# Side-chain swaps in a nanobody against dihydrofolate reductase

Target, dihydrofolate reductase: MRISIIAAMAEDRVIGIENRLPWSLPADMQWFRRHTLGKPVIMGRKTFESIGRPLPKRTNVVVTGDPSYRAEGCRVVHSIDAALEAAQPAEEVMVIGGATFYQQILPRADRLYLTRVHAVIEGDAWFPSIDSSEWRETEREERPADADNPHGMAFQVLERK

Starting nanobody, numbered sequentially along the chain: QVQLQESGGGLVQPGGSLRLSCAASGSIYSNNIMGWYRQTPGNQRELVATISTYGKTVYADSLKGRFTISRENAENTVYLQMNSLKPEDTAIYYCKYIGLLLYDEIVEYWGQGTQVTVSS

Folding the sequences together gives this model.
């Protein structure tokens, strides 16, 4: 089973503020949907709470240290290994955040789907540093800002060497 | 569902000003983009300006300096201030709304349009 991370970040690797995305980018949401539909998604509790409900057409796995936590429509687990087990059977599992969970899972990830938002934005959550010697960029698409997407962005796929 | 109510169009002399407004109602997503497009007969709708809930604006290059978009998030209302109007600004102006439900869906709605006529 391939372990993949999907994330969008502004400059300096900012991924959020106060448990929300500080941008409006339909193209990023289309990229996210395209790469997660029909695949299990794994997330931390804070990320689930910011979404507010299970994502449709996907198995939703929520990781939390709270043994009493319940999330209707989701599989609630208490470790990374339990989350990966709960996602099976699958060819690819998608880790969708948040910041702490990205940092914990990154050493085990096989693939990164990244959106680089071309903006300087203040935030309180960051994607972990990526060691470029460990990753090969296999896809890149630059996309300028337009009427519907007020920031330009790049879509990347990185494969672990 | 989202409904868009446009107002402020009309007839104006060249060099004059108009202010359009568009109020969105219904199932409004907190993260959205609203804006204005215009259309002349026989042509496609063209961008005038958009503004996100975070205040980020996009303008058509040809309209920079004459038109200003702004919004009031508490009332889900956007405004287009149009100054130094020219006969070529004559068009139907449509409000557009794009709602973003985080990682779930994107919805798009159009207003009925409001006529702006700049007569020489």
């Amino acid at each position: 089973m391939r372990i993949s991370i999907i994330a969008a970040m502004a400059e300096d690797r900012v991924i959020g503020i106060e448990n929300r995305l500080p941008w409006s980018l339909p193209a990023d949401m289309q990229w996210f949907r395209r790469h997660t539909l029909g695949k299990p998604v794994i997330m931390g509790r804070k990320t689930f709470e910011s979404i507010g409900r299970p994502l449709p057409k996907r198995t939703n796995v929520v990781v939390t240290g709270d043994p009493s936590y319940r999330a209707e429509g989701c599989r609630v687990v208490h470790s990374i290994d339990a989350a990966l087990e709960a996602a099976q059977p699958a060819e690819e599992v998608m880790v969708i955040g948040g910041a702490t969970f990205y940092q914990q899972i990154l050493p085990r990830a096989d693939r990164l789907y990244l959106t680089r938002v071309h903006a300087v934005i203040e935030g309180d959550a960051w994607f972990p540093s990526i060691d470029s010697s460990e990753w090969r960029e296999t896809e890149r698409e630059e996309r300028p800002a337009d009427a519907d997407n007020p920031h330009g962005m790049a879509f990347q796929v990185l494969e672990r060497k | 569902q989202v409904q868009l109510q446009e107002s402020g169009g009309g007839l104006v002399q060249p060099g004059g000003s108009l202010r359009l407004s568009c109020a969105a109602s219904g199932s409004i997503y907190s993260n959205n983009i609203m804006g204005w497009y215009r259309q002349t007969p026989g042509n496609q709708r063209e961008l005038v300006a958009t503004i996100s809930t975070y205040g980020k604006t996009v303008y058509a290059d040809s309209l920079k300096g004459r038109f200003t978009i702004s919004r009031e998030n508490a009332e889900n209302t956007v405004y287009l201030q149009m100054n130094s109007l020219k006969p070529e600004d004559t068009a139907i102006y449509y409000c557009k709304y794009i709602g973003l439900l985080l990682y779930d869906e994107i919805v798009e709605y159009w207003g009925q349009g409001t006529q702006v006529t700049v007569s020489s």

All structures and binding outcomes described here came from a prediction model rather than from measurement.

## 1. I98->W

In the starting design, which served as the current lead, binder residue I98 in CDR3 rested against D148 in a target loop. When the I98->W variant was assessed, it was predicted to bind far less strongly than the lead. The model could not place it reliably on the target, perhaps because the broad indole ring needed more room than this position offered. The swap was dropped.

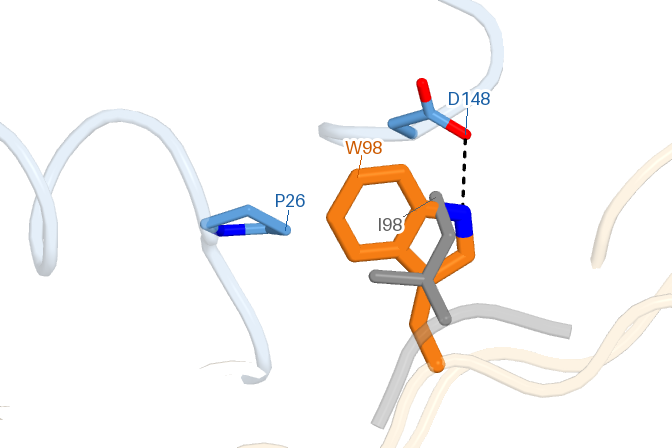
The I98->W swap near target P26 and D148, with the old side chain in gray, the new one in orange and target residues in blue. Throughout, dashed lines are the polar contacts of just the one model drawn; some don't hold up in repeat predictions, and the text doesn't count them.

## 2. I33->F and T50->E

The binder's I33, in CDR1, lay against target S24, P26 and D148. Its T50, in CDR2, touched target A147 and hydrogen-bonded to that residue's backbone.

The sequence containing both swaps bound much more loosely in the prediction, and neither was kept. No dependable binding geometry emerged. Phenylalanine could have crowded its site, or glutamate could have been repelled by the target's acidic D146 and D148, but the two effects could not be separated.

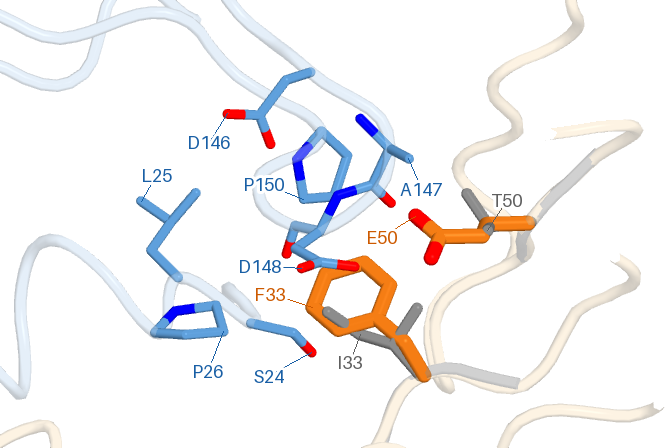
I33->F and T50->E overlaid on the earlier design's pose, near target S24, P26, A147 and D148.

## 3. Y54->F

In CDR2, Y54 sat against the target's P22 and W23 and made a hydrogen bond to the backbone of target L21. With Y54->F engineered in, the nanobody was predicted to be a tighter partner, and this design became the current lead.

F54 kept the contacts with P22 and W23 but lost the hydrogen bond. The ring was probably what mattered against these largely nonpolar residues, while the hydroxyl's bond may not have repaid the cost of shedding its water.

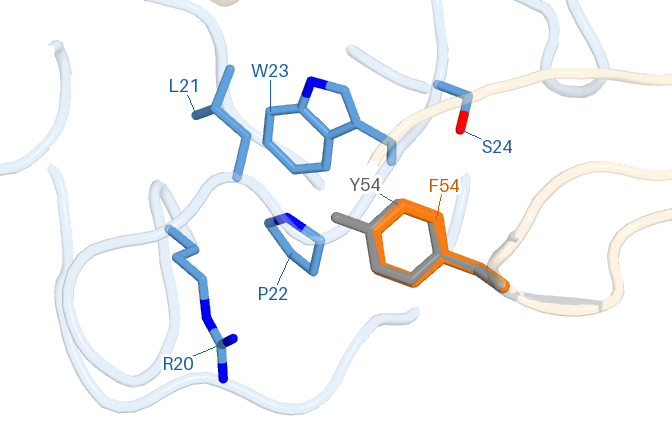
Y54->F beside target L21, P22 and W23.

## 4. T50->F

This design changed only T50, the small CDR2 residue that touched target A147 and bonded to its backbone. Predicted affinity after T50->F fell sharply, and the lead stood.

The variant had no trustworthy placement on the target. Phenylalanine lacks a hydroxyl and is much larger than threonine, so it probably both removed the hydrogen bond and obstructed the target loop.

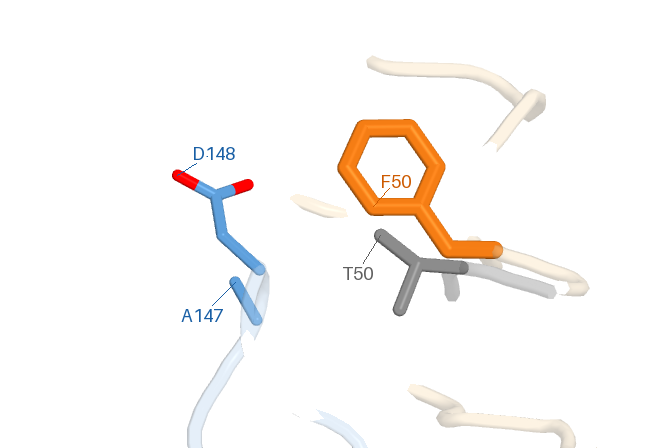
T50->F near target A147 and D148.

## 5. V58->N and E105->R

V58 in CDR2 contacted the target's D146, A147 and P150, whereas E105 in CDR3 only grazed target M29 and R53. Assessed together, the swaps gave a variant expected to bind far less strongly than the current lead, so both were discarded.

The model left its position on the target uncertain. Asparagine may have been too polar for the alanine and proline surface, and arginine would have brought positive charge toward target R53. Either could have been responsible.

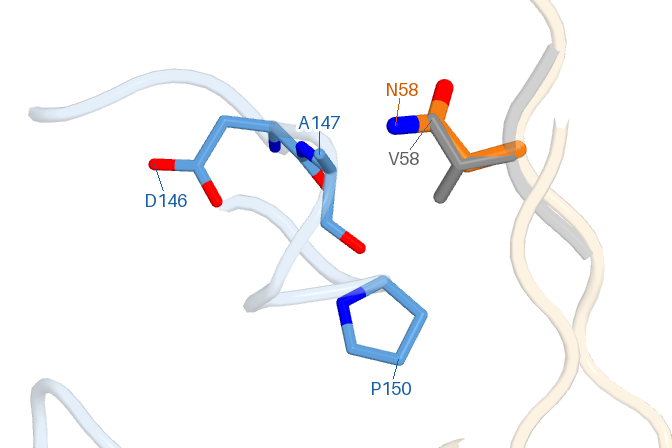
V58->N overlaid on the earlier design's pose, near target D146, A147 and P150.

## 6. N32->Q

N32 in CDR1 made only glancing contact with target S24. The sequence containing N32->Q bound with essentially unchanged predicted tightness, and the swap was not carried forward.

Q32 likewise just brushed S24, although binder L102 picked up a contact with target S50. Lengthening an amide at the edge of the interface apparently mattered little.

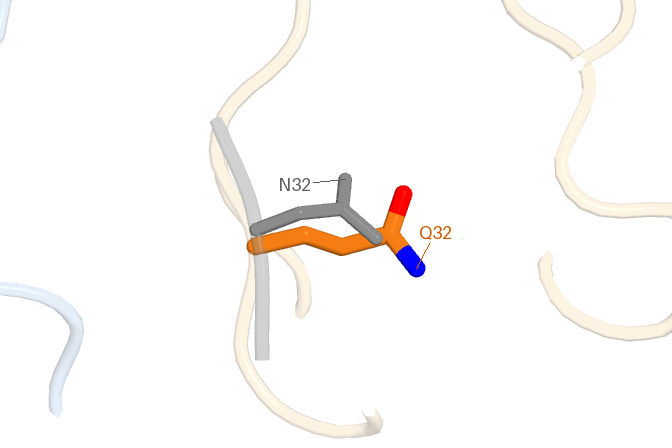
N32->Q, with no target residue close enough to be drawn.

## 7. L101->R and I106->V

Both swaps fell in CDR3. L101 skimmed target M29 and R53, while I106 leaned on target P26, M29 and Q30. With the pair engineered in, the target was predicted to find the nanobody a tighter partner, and the design became the current lead.

R101 lay against R53 despite their like charges, and V106 kept P26 and M29 while releasing Q30. Binder L100 gained target L25, L102 gained target S50, and Y103 lost target L21. Arginines can stack against one another, and a smaller residue at 106 might have let the loop settle, but neither swap could be credited alone.

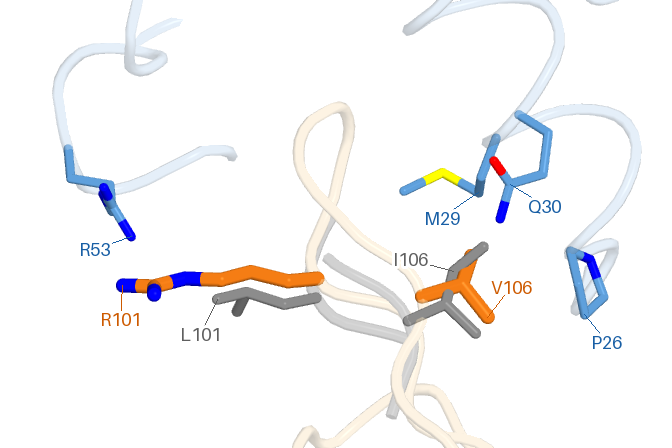
L101->R and I106->V near target P26, M29, Q30 and R53.

## 8. K96->R

K96 in CDR3 formed a salt bridge with target D148. Computed affinity after K96->R was about the same, so the current lead kept its lysine.

R96 made the same salt bridge, suggesting that either positively charged side chain could serve the aspartate.

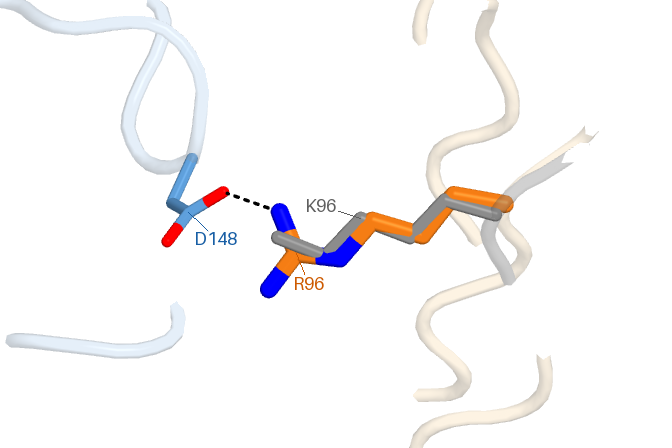
K96->R beside target D148.

## 9. Y103->L

Y103 in CDR3 nestled among the target's hydrophobic F32, I51 and L55. On assessment, the Y103->L variant was predicted to bind about as strongly as the current lead, and it was not adopted.

L103 retained F32 and I51 and traded L55 for L21. Binder D104 gained target F32 and R33, while L102 exchanged target L21 and S50 for R53, which R101 stopped resting against. These shifts may have balanced out, and the patch seemed to accept either an aliphatic or an aromatic side chain.

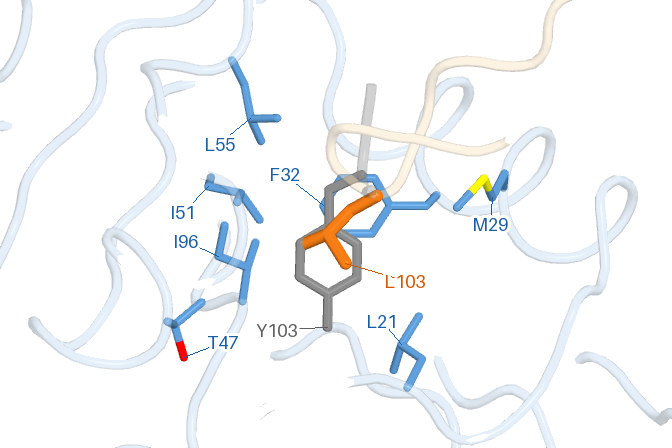
Y103->L among target L21, F32, I51 and L55.

## 10. F54->G

The ring of F54 in CDR2 covered the target's P22 and W23. The sequence containing F54->G was modelled as binding far more loosely and was set aside.

G54 held no lasting contact with the target. Removing the side chain gave up the nonpolar contact and may also have made CDR2 more flexible, which supported the idea that the ring was valuable here.

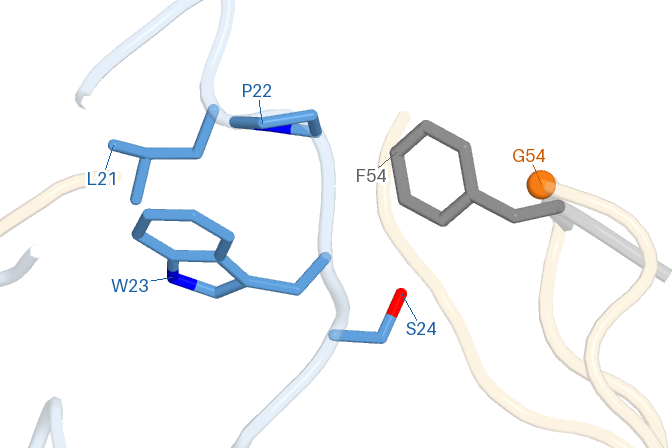
F54->G near target L21, P22, W23 and S24.

## 11. R101->S

R101 in CDR3 rested on target R53, positive charge beside positive charge. Engineering in R101->S made the nanobody a looser predicted partner, so arginine stayed.

S101 no longer reached R53 and only brushed target M29. Relieving the apparent repulsion brought no net benefit, perhaps because the long side chain's contact outweighed it. This favored arginine over serine without showing whether it beat the original leucine.

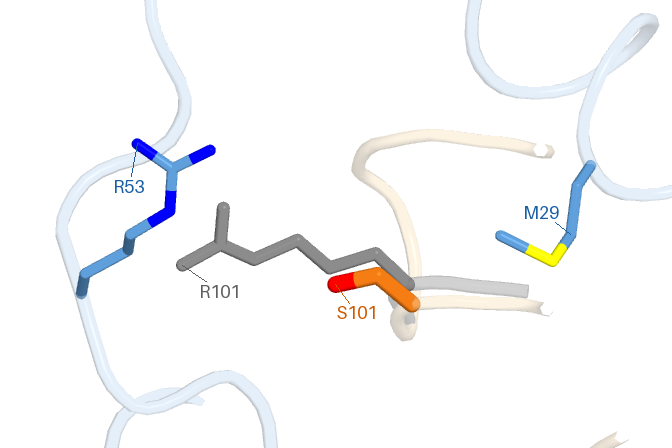
R101->S near target M29 and R53.

## 12. I98->Y

This design returned to I98, the CDR3 residue lying against target D148. Predicted affinity after I98->Y was greatly reduced, and the swap was rejected.

Y98 touched both D148 and P26 of the target, and binder I33 gained target P150, so the contacts did not explain the loss. Together with the tryptophan result, it suggested that large rings fitted poorly here.

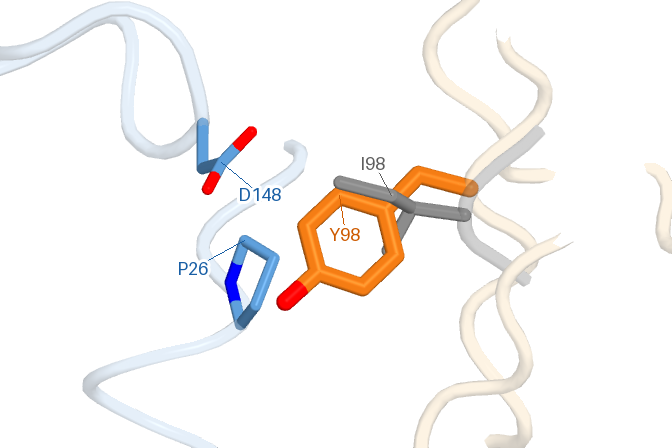
I98->Y near target P26 and D148.

## 13. I33->S and F54->L

In the current lead, I33 in CDR1 met target S24 and P26, and F54 in CDR2 met target P22 and W23. The variant carrying both swaps was predicted to bind far less strongly and went no further.

The model found no convincing arrangement for the complex. Serine offered less nonpolar surface and leucine lacked a flat ring, so either site, or both, may have been weakened.

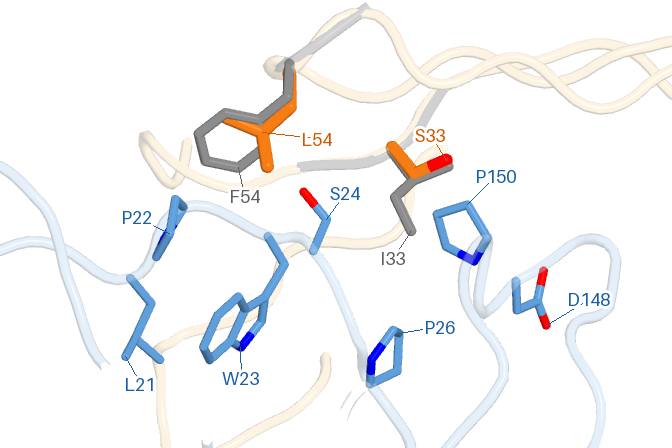
I33->S and F54->L overlaid on the earlier design's pose, near target P22, W23, S24 and P26.

## 14. I33->R and K56->I

I33 contacted target S24 and P26, while K56 in CDR2 lay along target P150 and H151. The sequence containing these swaps bound much more loosely in the model, and the lead was unchanged.

Its placement was too uncertain to read new contacts. A long, charged arginine may not have suited the proline surface, or branched isoleucine may have lacked lysine's reach. The paired design could not distinguish these explanations.

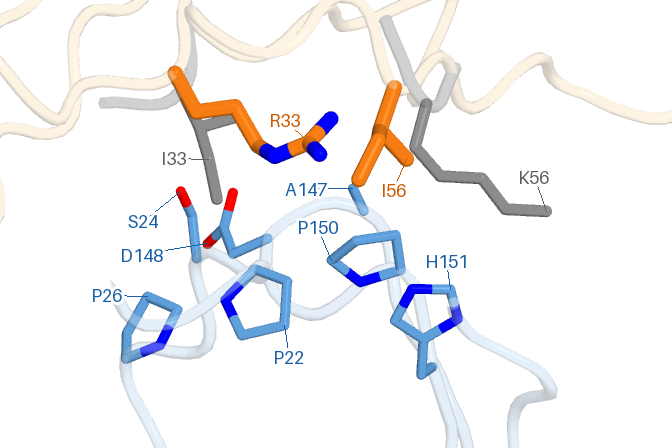
I33->R and K56->I near target S24, P26, P150 and H151.

## 15. L102->G

L102 in CDR3 pressed against the target's L21, S50 and I51. With L102->G engineered in, the nanobody was expected to be a tighter partner, and this design became the current lead.

G102 only grazed target L21 and M29, but its neighbors rearranged. Y103 gained target L21 and T47 while losing L55, and D104 gained target F32. L100 lost target L25, and R101 no longer rested on R53, though it remained close. Glycine's small size and backbone freedom may have let Y103 seat better in the hydrophobic patch.

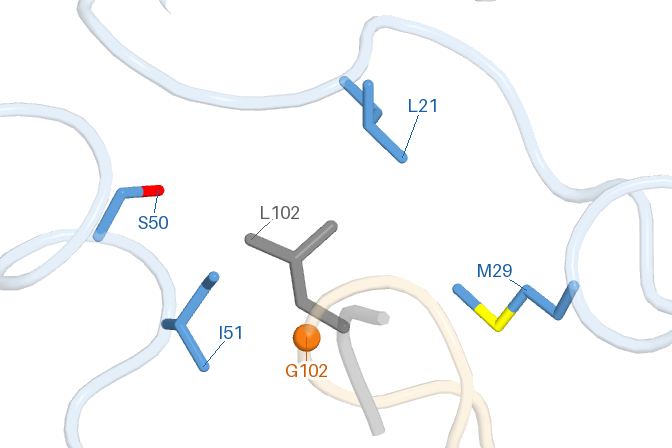
L102->G near target L21, M29, S50 and I51.

## 16. D104->G

D104 in CDR3 touched target F32 and R33 and formed salt bridges with target R33, R53 and R58. Computed affinity after D104->G dropped steeply, so aspartate was retained.

G104 made only faint contact with M29, F32 and R33. Binder I98 gained target P26, R101 regained R53, and E108 came near the like-charged target D148. The likeliest cause of the loss was removal of the negative charge that had complemented the arginine cluster.

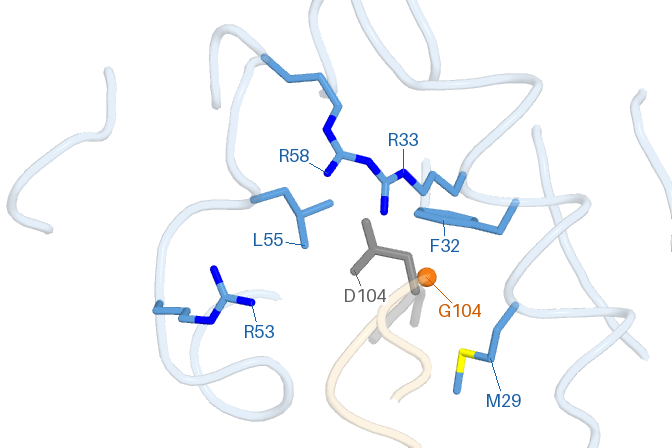
D104->G near target F32, R33, R53 and R58.

## 17. I33->Y

Here I33, the CDR1 residue against target S24 and P26, was changed alone. When assessed, the I33->Y variant was predicted to bind far less strongly than the current lead, and it was dropped.

Y33 touched P26 and D148 and hydrogen-bonded to both the side chain and backbone of D148. Binder L100 regained target L25, but framework Y37 lost its hydrogen bond to D148 and I98 lost its contact there. The tyrosine's new bonds seemed to come at the expense of a better existing arrangement.

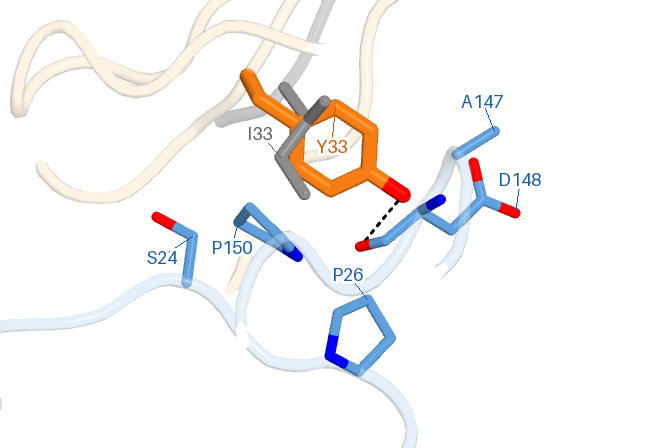
I33->Y near target S24, P26 and D148.

## 18. T50->P

T50 in CDR2 still hydrogen-bonded to the backbone of target A147. The sequence containing T50->P was predicted to bind far more loosely and was not kept.

P50 only just reached A147, and binder V58 lost its contact with that residue. I33 gained target P150, and E108 approached the like-charged D148. Proline could not donate the hydrogen bond and may also have distorted the binder's strand.

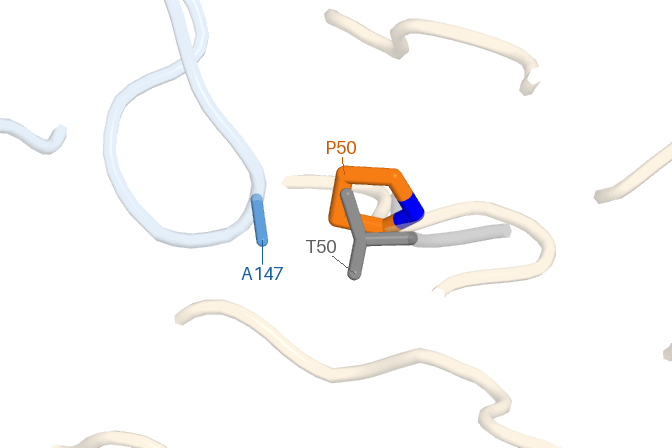
T50->P beside target A147.

## What the predictions favored for this target

The best design overall was design 15, carrying Y54->F, L101->R, L102->G and I106->V. It was predicted to bind far more strongly than the starting nanobody, with a confidently modelled interface.

Final sequence: QVQLQESGGGLVQPGGSLRLSCAASGSIYSNNIMGWYRQTPGNQRELVATISTFGKTVYADSLKGRFTISRENAENTVYLQMNSLKPEDTAIYYCKYIGLRGYDEVVEYWGQGTQVTVSS

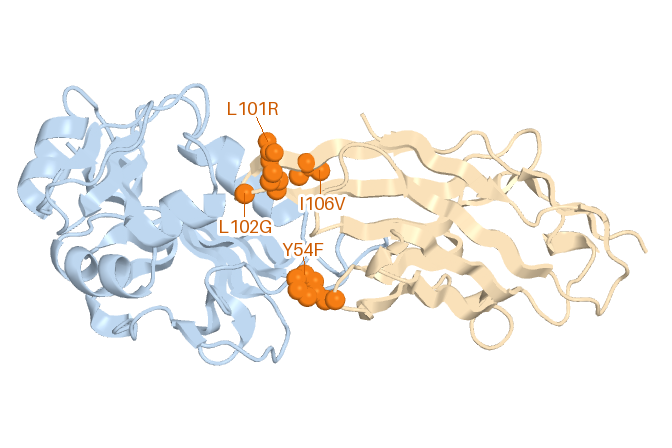
The whole final complex, with the target in pale blue, the binder in pale orange and side chains that differ from the start as orange spheres.

Along the target stretch from P22 to M29, the predictions favored mostly nonpolar binder residues: phenylalanine at 54 against P22 and W23, and isoleucine at 33 against S24 and P26. Binder L100 and V106 covered P26 and M29, and N31 hydrogen-bonded to W23 and S24, although L100 and N31 were never varied.

The target's hydrophobic patch around L21, F32 and I51 accepted tyrosine or leucine at binder position 103, and glycine was preferred to leucine next door at 102. The target's R33, R53 and R58 called for an acidic residue at 104, with binder E105 also pairing with R53. Even so, arginine fared better than serine at 101.

At the target loop from D146 to H151, the predictions favored a small hydrogen-bond donor at binder position 50 for the A147 backbone and compact isoleucine at 98. Lysine or arginine at 96 paired with D148, which also bonded to binder Y37, while L47, K56 and V58 lined the rest of the loop.

The changes to avoid were large rings at binder positions 33, 50 and 98, proline at 50, and removal of the side chain at 54 or 104. In these predictions, extra contacts or hydrogen bonds did not by themselves make a better design, and preserving the fit of neighboring residues appeared to matter more.